Target, D-inositol-3-phosphate glycosyltransferase: MTASVTIFHNVVWSRHKGVVFSALHNISASGAIRYSMVQIADTEHDRVGFSDVDYSYHRYPMQKLFDGCYEDVPTMKMIARLTWEVLRTKSDLIVLPGYHRPEYWAMLAACIVTGKRRAVFCDSTARDRPKKLLTSIPKRVFFSLCDGYFGFGERSREYLESLGAKRDKIFVPCQAAAMPGSFSPERALVERVAARAGNPPVFLYVGRLSEEKGIGTLIEAFAGLRRRIPAAKLRIVGTGPMADALHAKVADLELGDAVTFAGSLQDEPLTREYYGATCMVLPSYSEPWGLVVNEALAHGCPAVVSESCGCVPELVIDGVSGYAFTAGDVAGLQRTMLKAMEAFADAGGTAHRCMDVIRRFDPPSAAANIARGCALMLSD

Starting minibinder, 63 residues: MLTESQKEQLKQIIAAVMASGDRELKAAFIAFLDKFYDTFDDSLRDQFEELREDYEDDRRDDR

The site is a largely hydrophobic, helical surface of the target, including Ile79, Leu87, Trp105, Ala109, Ile112, Val113 and Leu145. The binder covers it with helices 1 and 2. All structures and outcomes here reflect a prediction model's reading of that interface, and none is measured. Each mutant is made from, and compared with, the baseline, the best design so far.

## Mutant 1

D22S/L25H/K35Q weakens predicted binding and is dropped. Leu25, on binder helix 2, lies against target Pro102 and Trp105, whereas histidine keeps only Pro102. Binder Ile13, Val17 and Phe29 also lose Trp105. Positions 22 and 35 make no lasting contact, so the polar histidine is the likeliest cause.

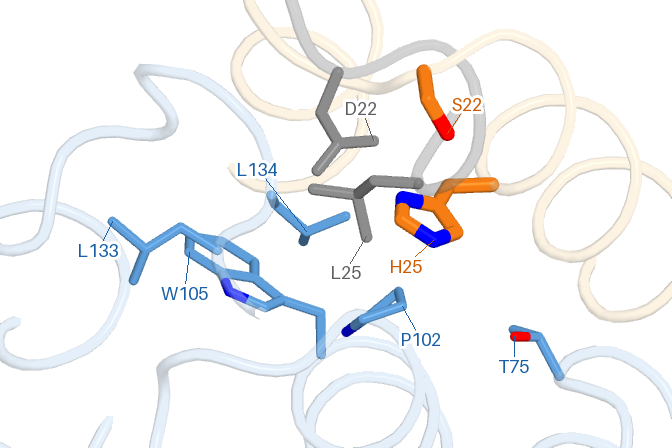
L25H and D22S with target Pro102 and Trp105, old side chains in gray, new ones in orange and target residues in blue. Each close-up shows one of several predicted models, with close polar atoms joined by dashes; some don't hold up in repeat predictions, and the text doesn't count them.

## Mutant 2

With E24S/F32E, predicted binding is far weaker, and the baseline stays. On binder helix 2, Glu24 originally hydrogen-bonds to target Thr75, and Phe32 covers target Thr83, Ala109 and Ala110. The mutant cannot be placed reliably. Burying a carboxylate where the ring sat is probably costly, although that edit is not tested alone.

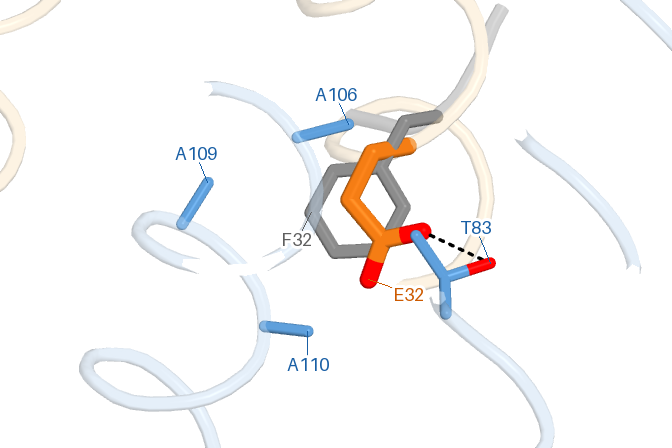
F32E with target Thr83, Ala109 and Ala110.

## Mutant 3

L10I/I13V/V17L gives much weaker predicted binding and is discarded. Along baseline helix 1, Leu10 meets target Ile112 and Val113, Ile13 meets Trp105, Leu108 and Leu145, and Val17 meets Trp105. No dependable pose emerges afterward. The replacements are all hydrophobic, suggesting that shape also matters on this face.

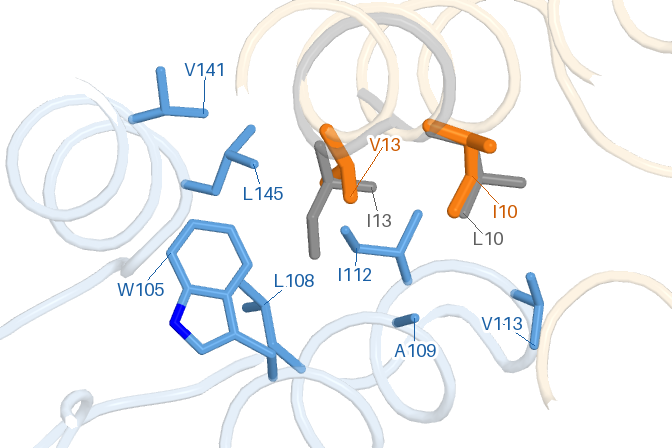
I13V and L10I with target Trp105, Leu108, Ile112 and Val113.

## Mutant 4

Q6I/D22E sharply weakens predicted binding and is not kept. Gln6, on binder helix 1, hydrogen-bonds to the target backbone at Ile112 and Val113, while binder loop residue Asp22 has no regular partner. The mutant's placement is uncertain. An isoleucine side chain cannot form those bonds, which plausibly explains the loss.

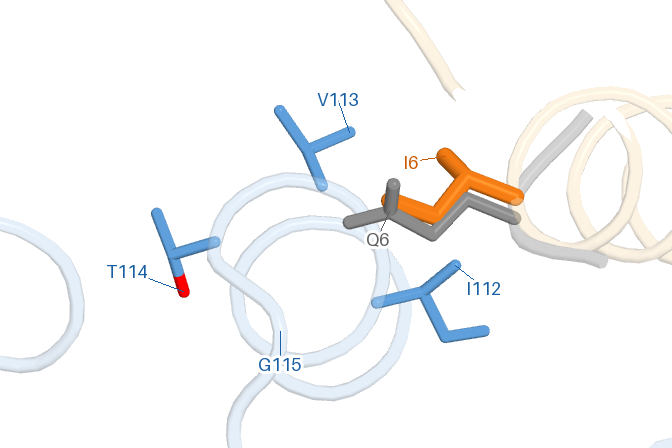
Q6I with target Ile112 through Gly115.

## Mutant 5

For M1S/A27M, predicted binding is stronger, and this becomes the baseline. Ala27 on binder helix 2 has no persistent contact, but the longer methionine reaches target Met76. Binder position 1 stays free, so the added hydrophobic contact is the more likely contributor.

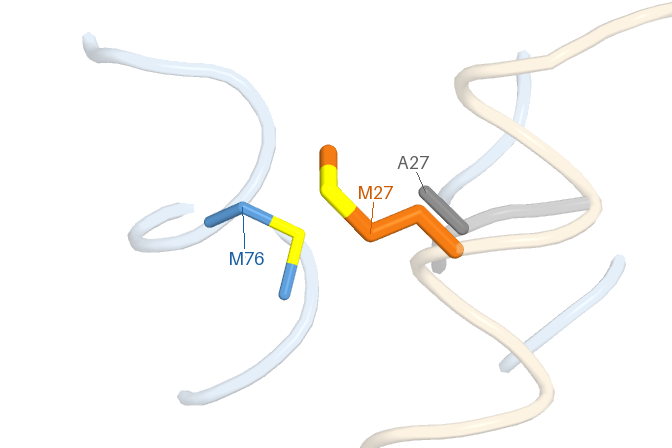
A27M with target Met76.

## Mutant 6

S20E/A28Y leaves predicted binding about the same and is not adopted. Binder Ala28 touches target Ile79; tyrosine adds Met76 and Thr83, hydrogen-bonding to the latter. Binder Glu20 rests on target Pro138, which serine only grazed. Losses elsewhere, including the bond from binder Gln6 to target Val113, may offset these gains.

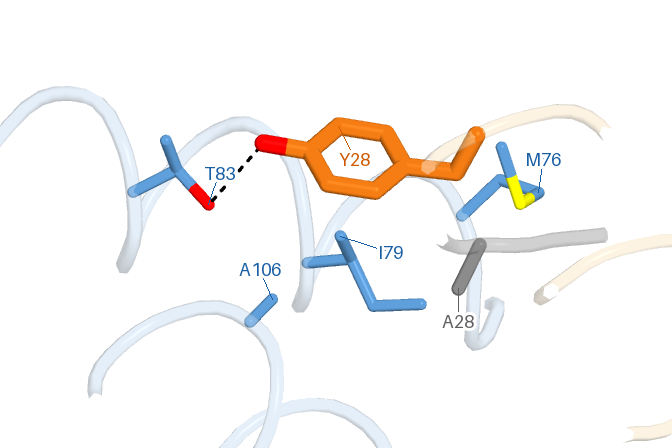
A28Y with target Met76, Ile79 and Thr83.

## Mutant 7

F29I/A31V/Q47A makes predicted binding far stronger, and all three edits enter the baseline. On binder helix 2, Val31 engages target Met76, which alanine hardly reached. Binder Ile29 keeps target Trp105 but gives up phenylalanine's contacts with Ala106 and Ala109. Position 47, on helix 3, stays out of the interface.

Binder Leu10 and Ile13 now reach target Ala109, though Ile13 loses Trp105, and binder Gln12 gains target Leu145. A smaller residue 29 may let helix 1 settle closer, but the edits' contributions cannot be separated.

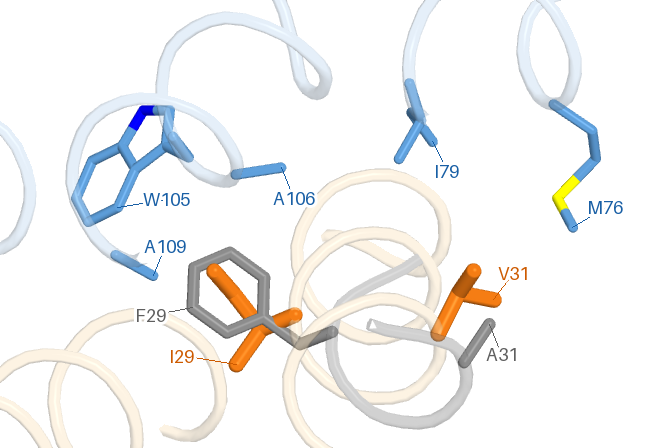
F29I and A31V with target Met76, Trp105 and Ala109.

## Mutant 8

After Q6R/E24D, predicted binding is essentially unchanged, so the baseline stands. Binder Arg6 keeps the hydrogen bond to the backbone of target Val113, loses the one to Ile112 and adds contact with Gly115. Binder Asp24 touches target Pro102, as glutamate now does. Together with mutant 4, this suggests that position 6 needs a hydrogen-bond donor.

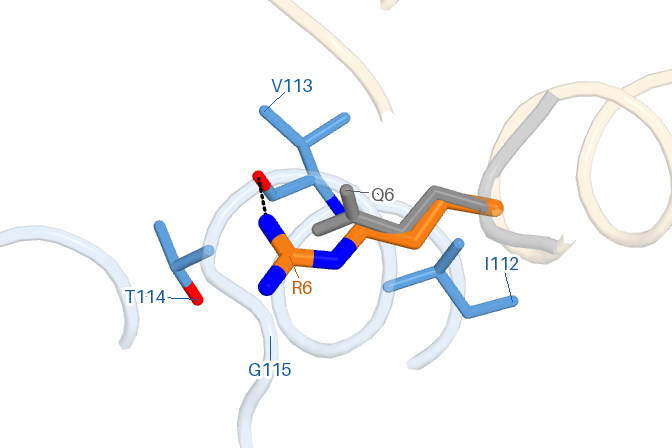
Q6R with target Ile112, Val113 and Gly115.

## Mutant 9

Q12I/A16R is predicted to bind much more weakly and is set aside. Binder position 12 retains target Leu145. Further along helix 1, Ala16 sits against target Trp105 and Val141, and arginine trades Val141 for Pro138. Binder Val17 also loses Trp105, and Ser20 loses Pro138. A long, charged side chain probably disrupts this close fit.

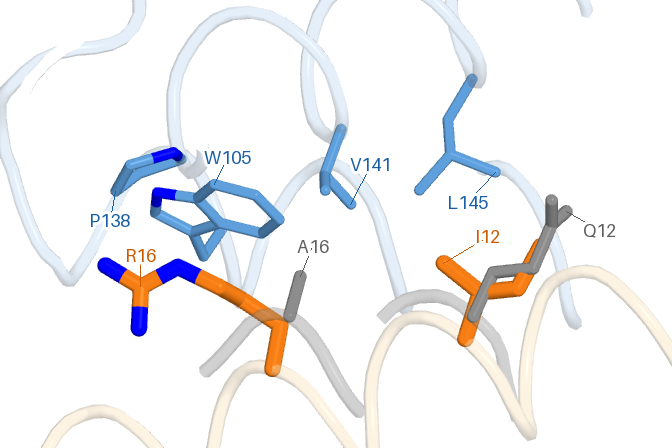
A16R and Q12I with target Trp105, Pro138, Val141 and Leu145.

## Mutant 10

L2M/F36V makes little difference to predicted binding, and neither edit is kept. In the binder's opening loop, Met2 touches target Val113 as leucine did. Binder Phe36 covers target Leu87 and Val113, while valine merely brushes Val113. The ring seems dispensable, unless methionine compensates.

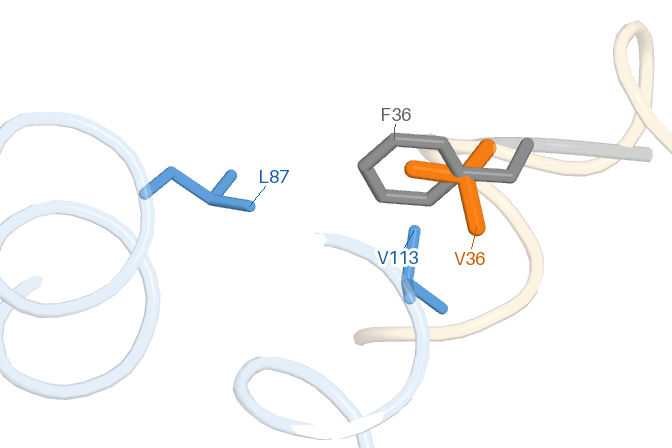
F36V with target Leu87 and Val113.

## Mutant 11

With L25Y/A28F/F32W, predicted binding becomes far weaker, and the baseline holds. Binder Tyr25 adds hydrogen bonds to the target backbone at His100 and Arg101, Phe28 adds target Thr75 and Met76, and Trp32 bonds to target Thr83 but loses Leu87. Meanwhile, binder Val17, Ser20 and Glu24 lose target Trp105, Pro138 and Pro102, respectively. The combined bulk on helix 2 may lever neighboring residues away.

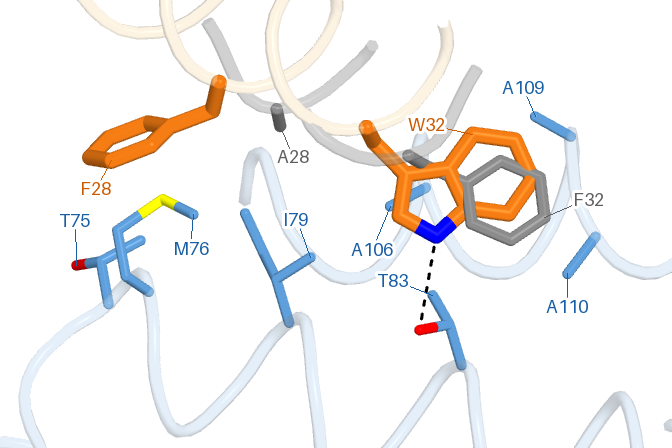
F32W and A28F with target Met76, Ile79, Thr83 and Ala109.

## Mutant 12

V17Y/S20L/E24Y greatly weakens predicted binding and is rejected. Baseline Val17, Ser20 and Glu24 lie on target Trp105, Pro138 and Pro102, respectively, but the mutant has no trustworthy pose. Crowding near the turn between the helices is possible, though no contacts are available to confirm it.

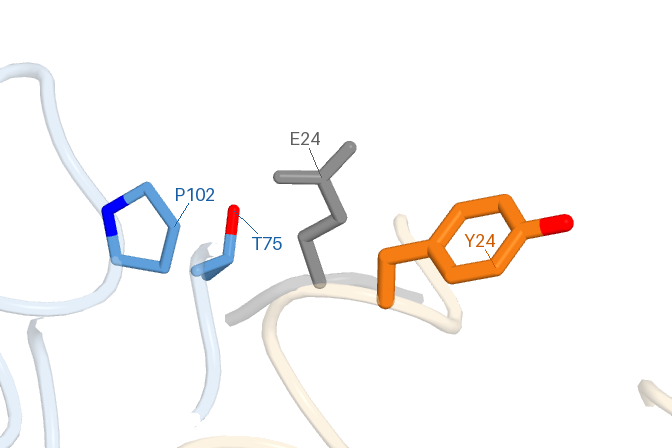
E24Y, laid onto the earlier design's pose, with target Thr75 and Pro102.

## Mutant 13

For R23I/L25F/R63Q, predicted binding stays roughly level, and the baseline is retained. Binder Phe25 keeps leucine's target partners, Pro102 and Trp105, and adds His100, Arg101, Lys132 and Leu134. Binder positions 23 and 63 remain unengaged. A larger nonpolar residue appears tolerated at 25, with no evident benefit from its extra contacts.

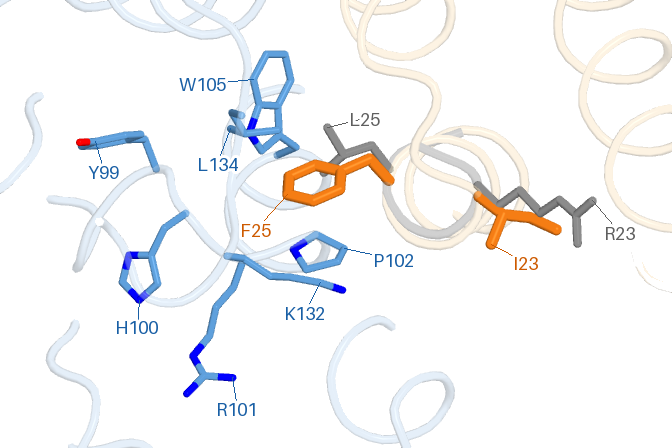
L25F and R23I with target His100, Pro102, Trp105 and Leu134.

## Mutant 14

A28Y/K35H yields far weaker predicted binding and is dropped. Relative to alanine, binder Tyr28 keeps target Ile79, loses Pro102 and adds Met76, Ala80 and Thr83. Binder His35 loses lysine's glancing contact with Thr83. On helix 1, Leu10 and Ile13 leave target Ala109, and Ala16 leaves target Val141. Tyrosine is tolerated in mutant 6, so the difference may lie in the newer baseline's packing or in the accompanying edits.

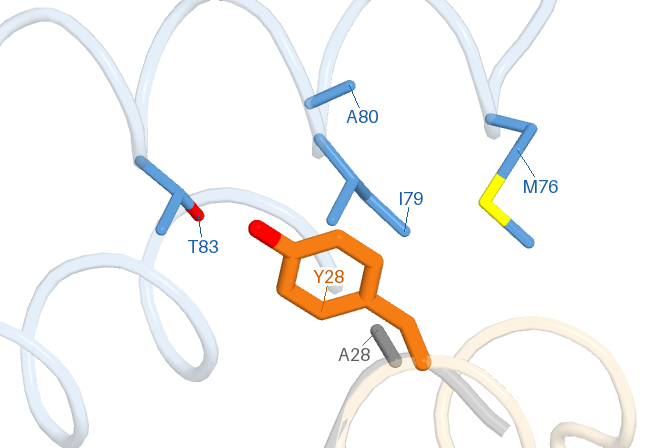
A28Y, with the old binder laid onto the new pose, beside target Met76, Ile79, Ala80 and Thr83.

## Mutant 15

I13F/E24R/F36D leaves predicted binding much weaker and is not carried forward. Binder Phe13 adds target Trp105 to isoleucine's contacts, but binder Gln6, Leu10 and Gln12 each lose packing. Binder Arg24 switches from target Pro102 to a hydrogen bond with Thr75. Binder Asp36 loses target Leu87 and only skims Val113. Both bulk at 13 and charge at 36 could contribute.

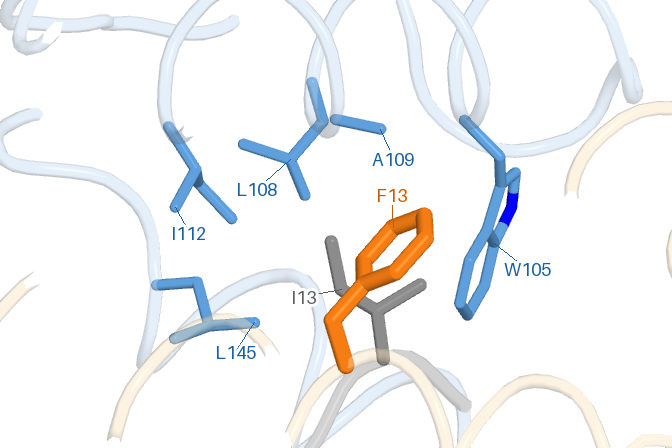
I13F with target Trp105, Leu108, Ala109, Ile112 and Leu145.

## What the predictions favor

The best design is mutant 7, which carries M1S/A27M/F29I/A31V/Q47A. Its interface is confidently modelled, and its predicted binding is far stronger than at the start.

Final sequence: SLTESQKEQLKQIIAAVMASGDRELKMAIIVFLDKFYDTFDDSLRDAFEELREDYEDDRRDDR

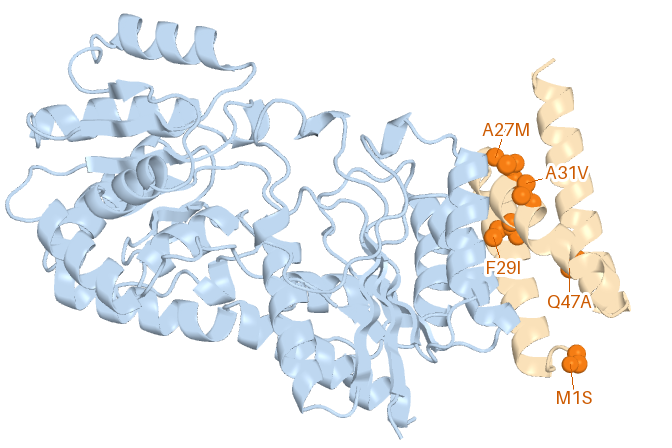
The final complex, with the target pale blue, the binder pale orange and side chains that differ from the start as orange spheres.

Because edits come in groups, preferences at single positions are inferences. On binder helix 1, the predictions favor a hydrogen-bond donor at 6, glutamine or arginine, for the target backbone at Val113. Aliphatic Leu10, Ile13 and Val17, with a small Ala16, fit along the target helix from Trp105 to Val113. Binder Gln9, never edited, hydrogen-bonds to target Arg118.

On helix 2, they favor leucine or phenylalanine at 25 and isoleucine at 29 against target Trp105, methionine at 27 and valine at 31 against target Met76, and phenylalanine at 32 over target Ala109 and Ala110. Alanine is the safer choice at 28, while 36 accepts phenylalanine or valine.

The changes to avoid are charge at binder positions 16, 32 or 36, polar rings at 25, and several enlarged side chains at once. Added bulk often gains local contacts while costing others along helix 1.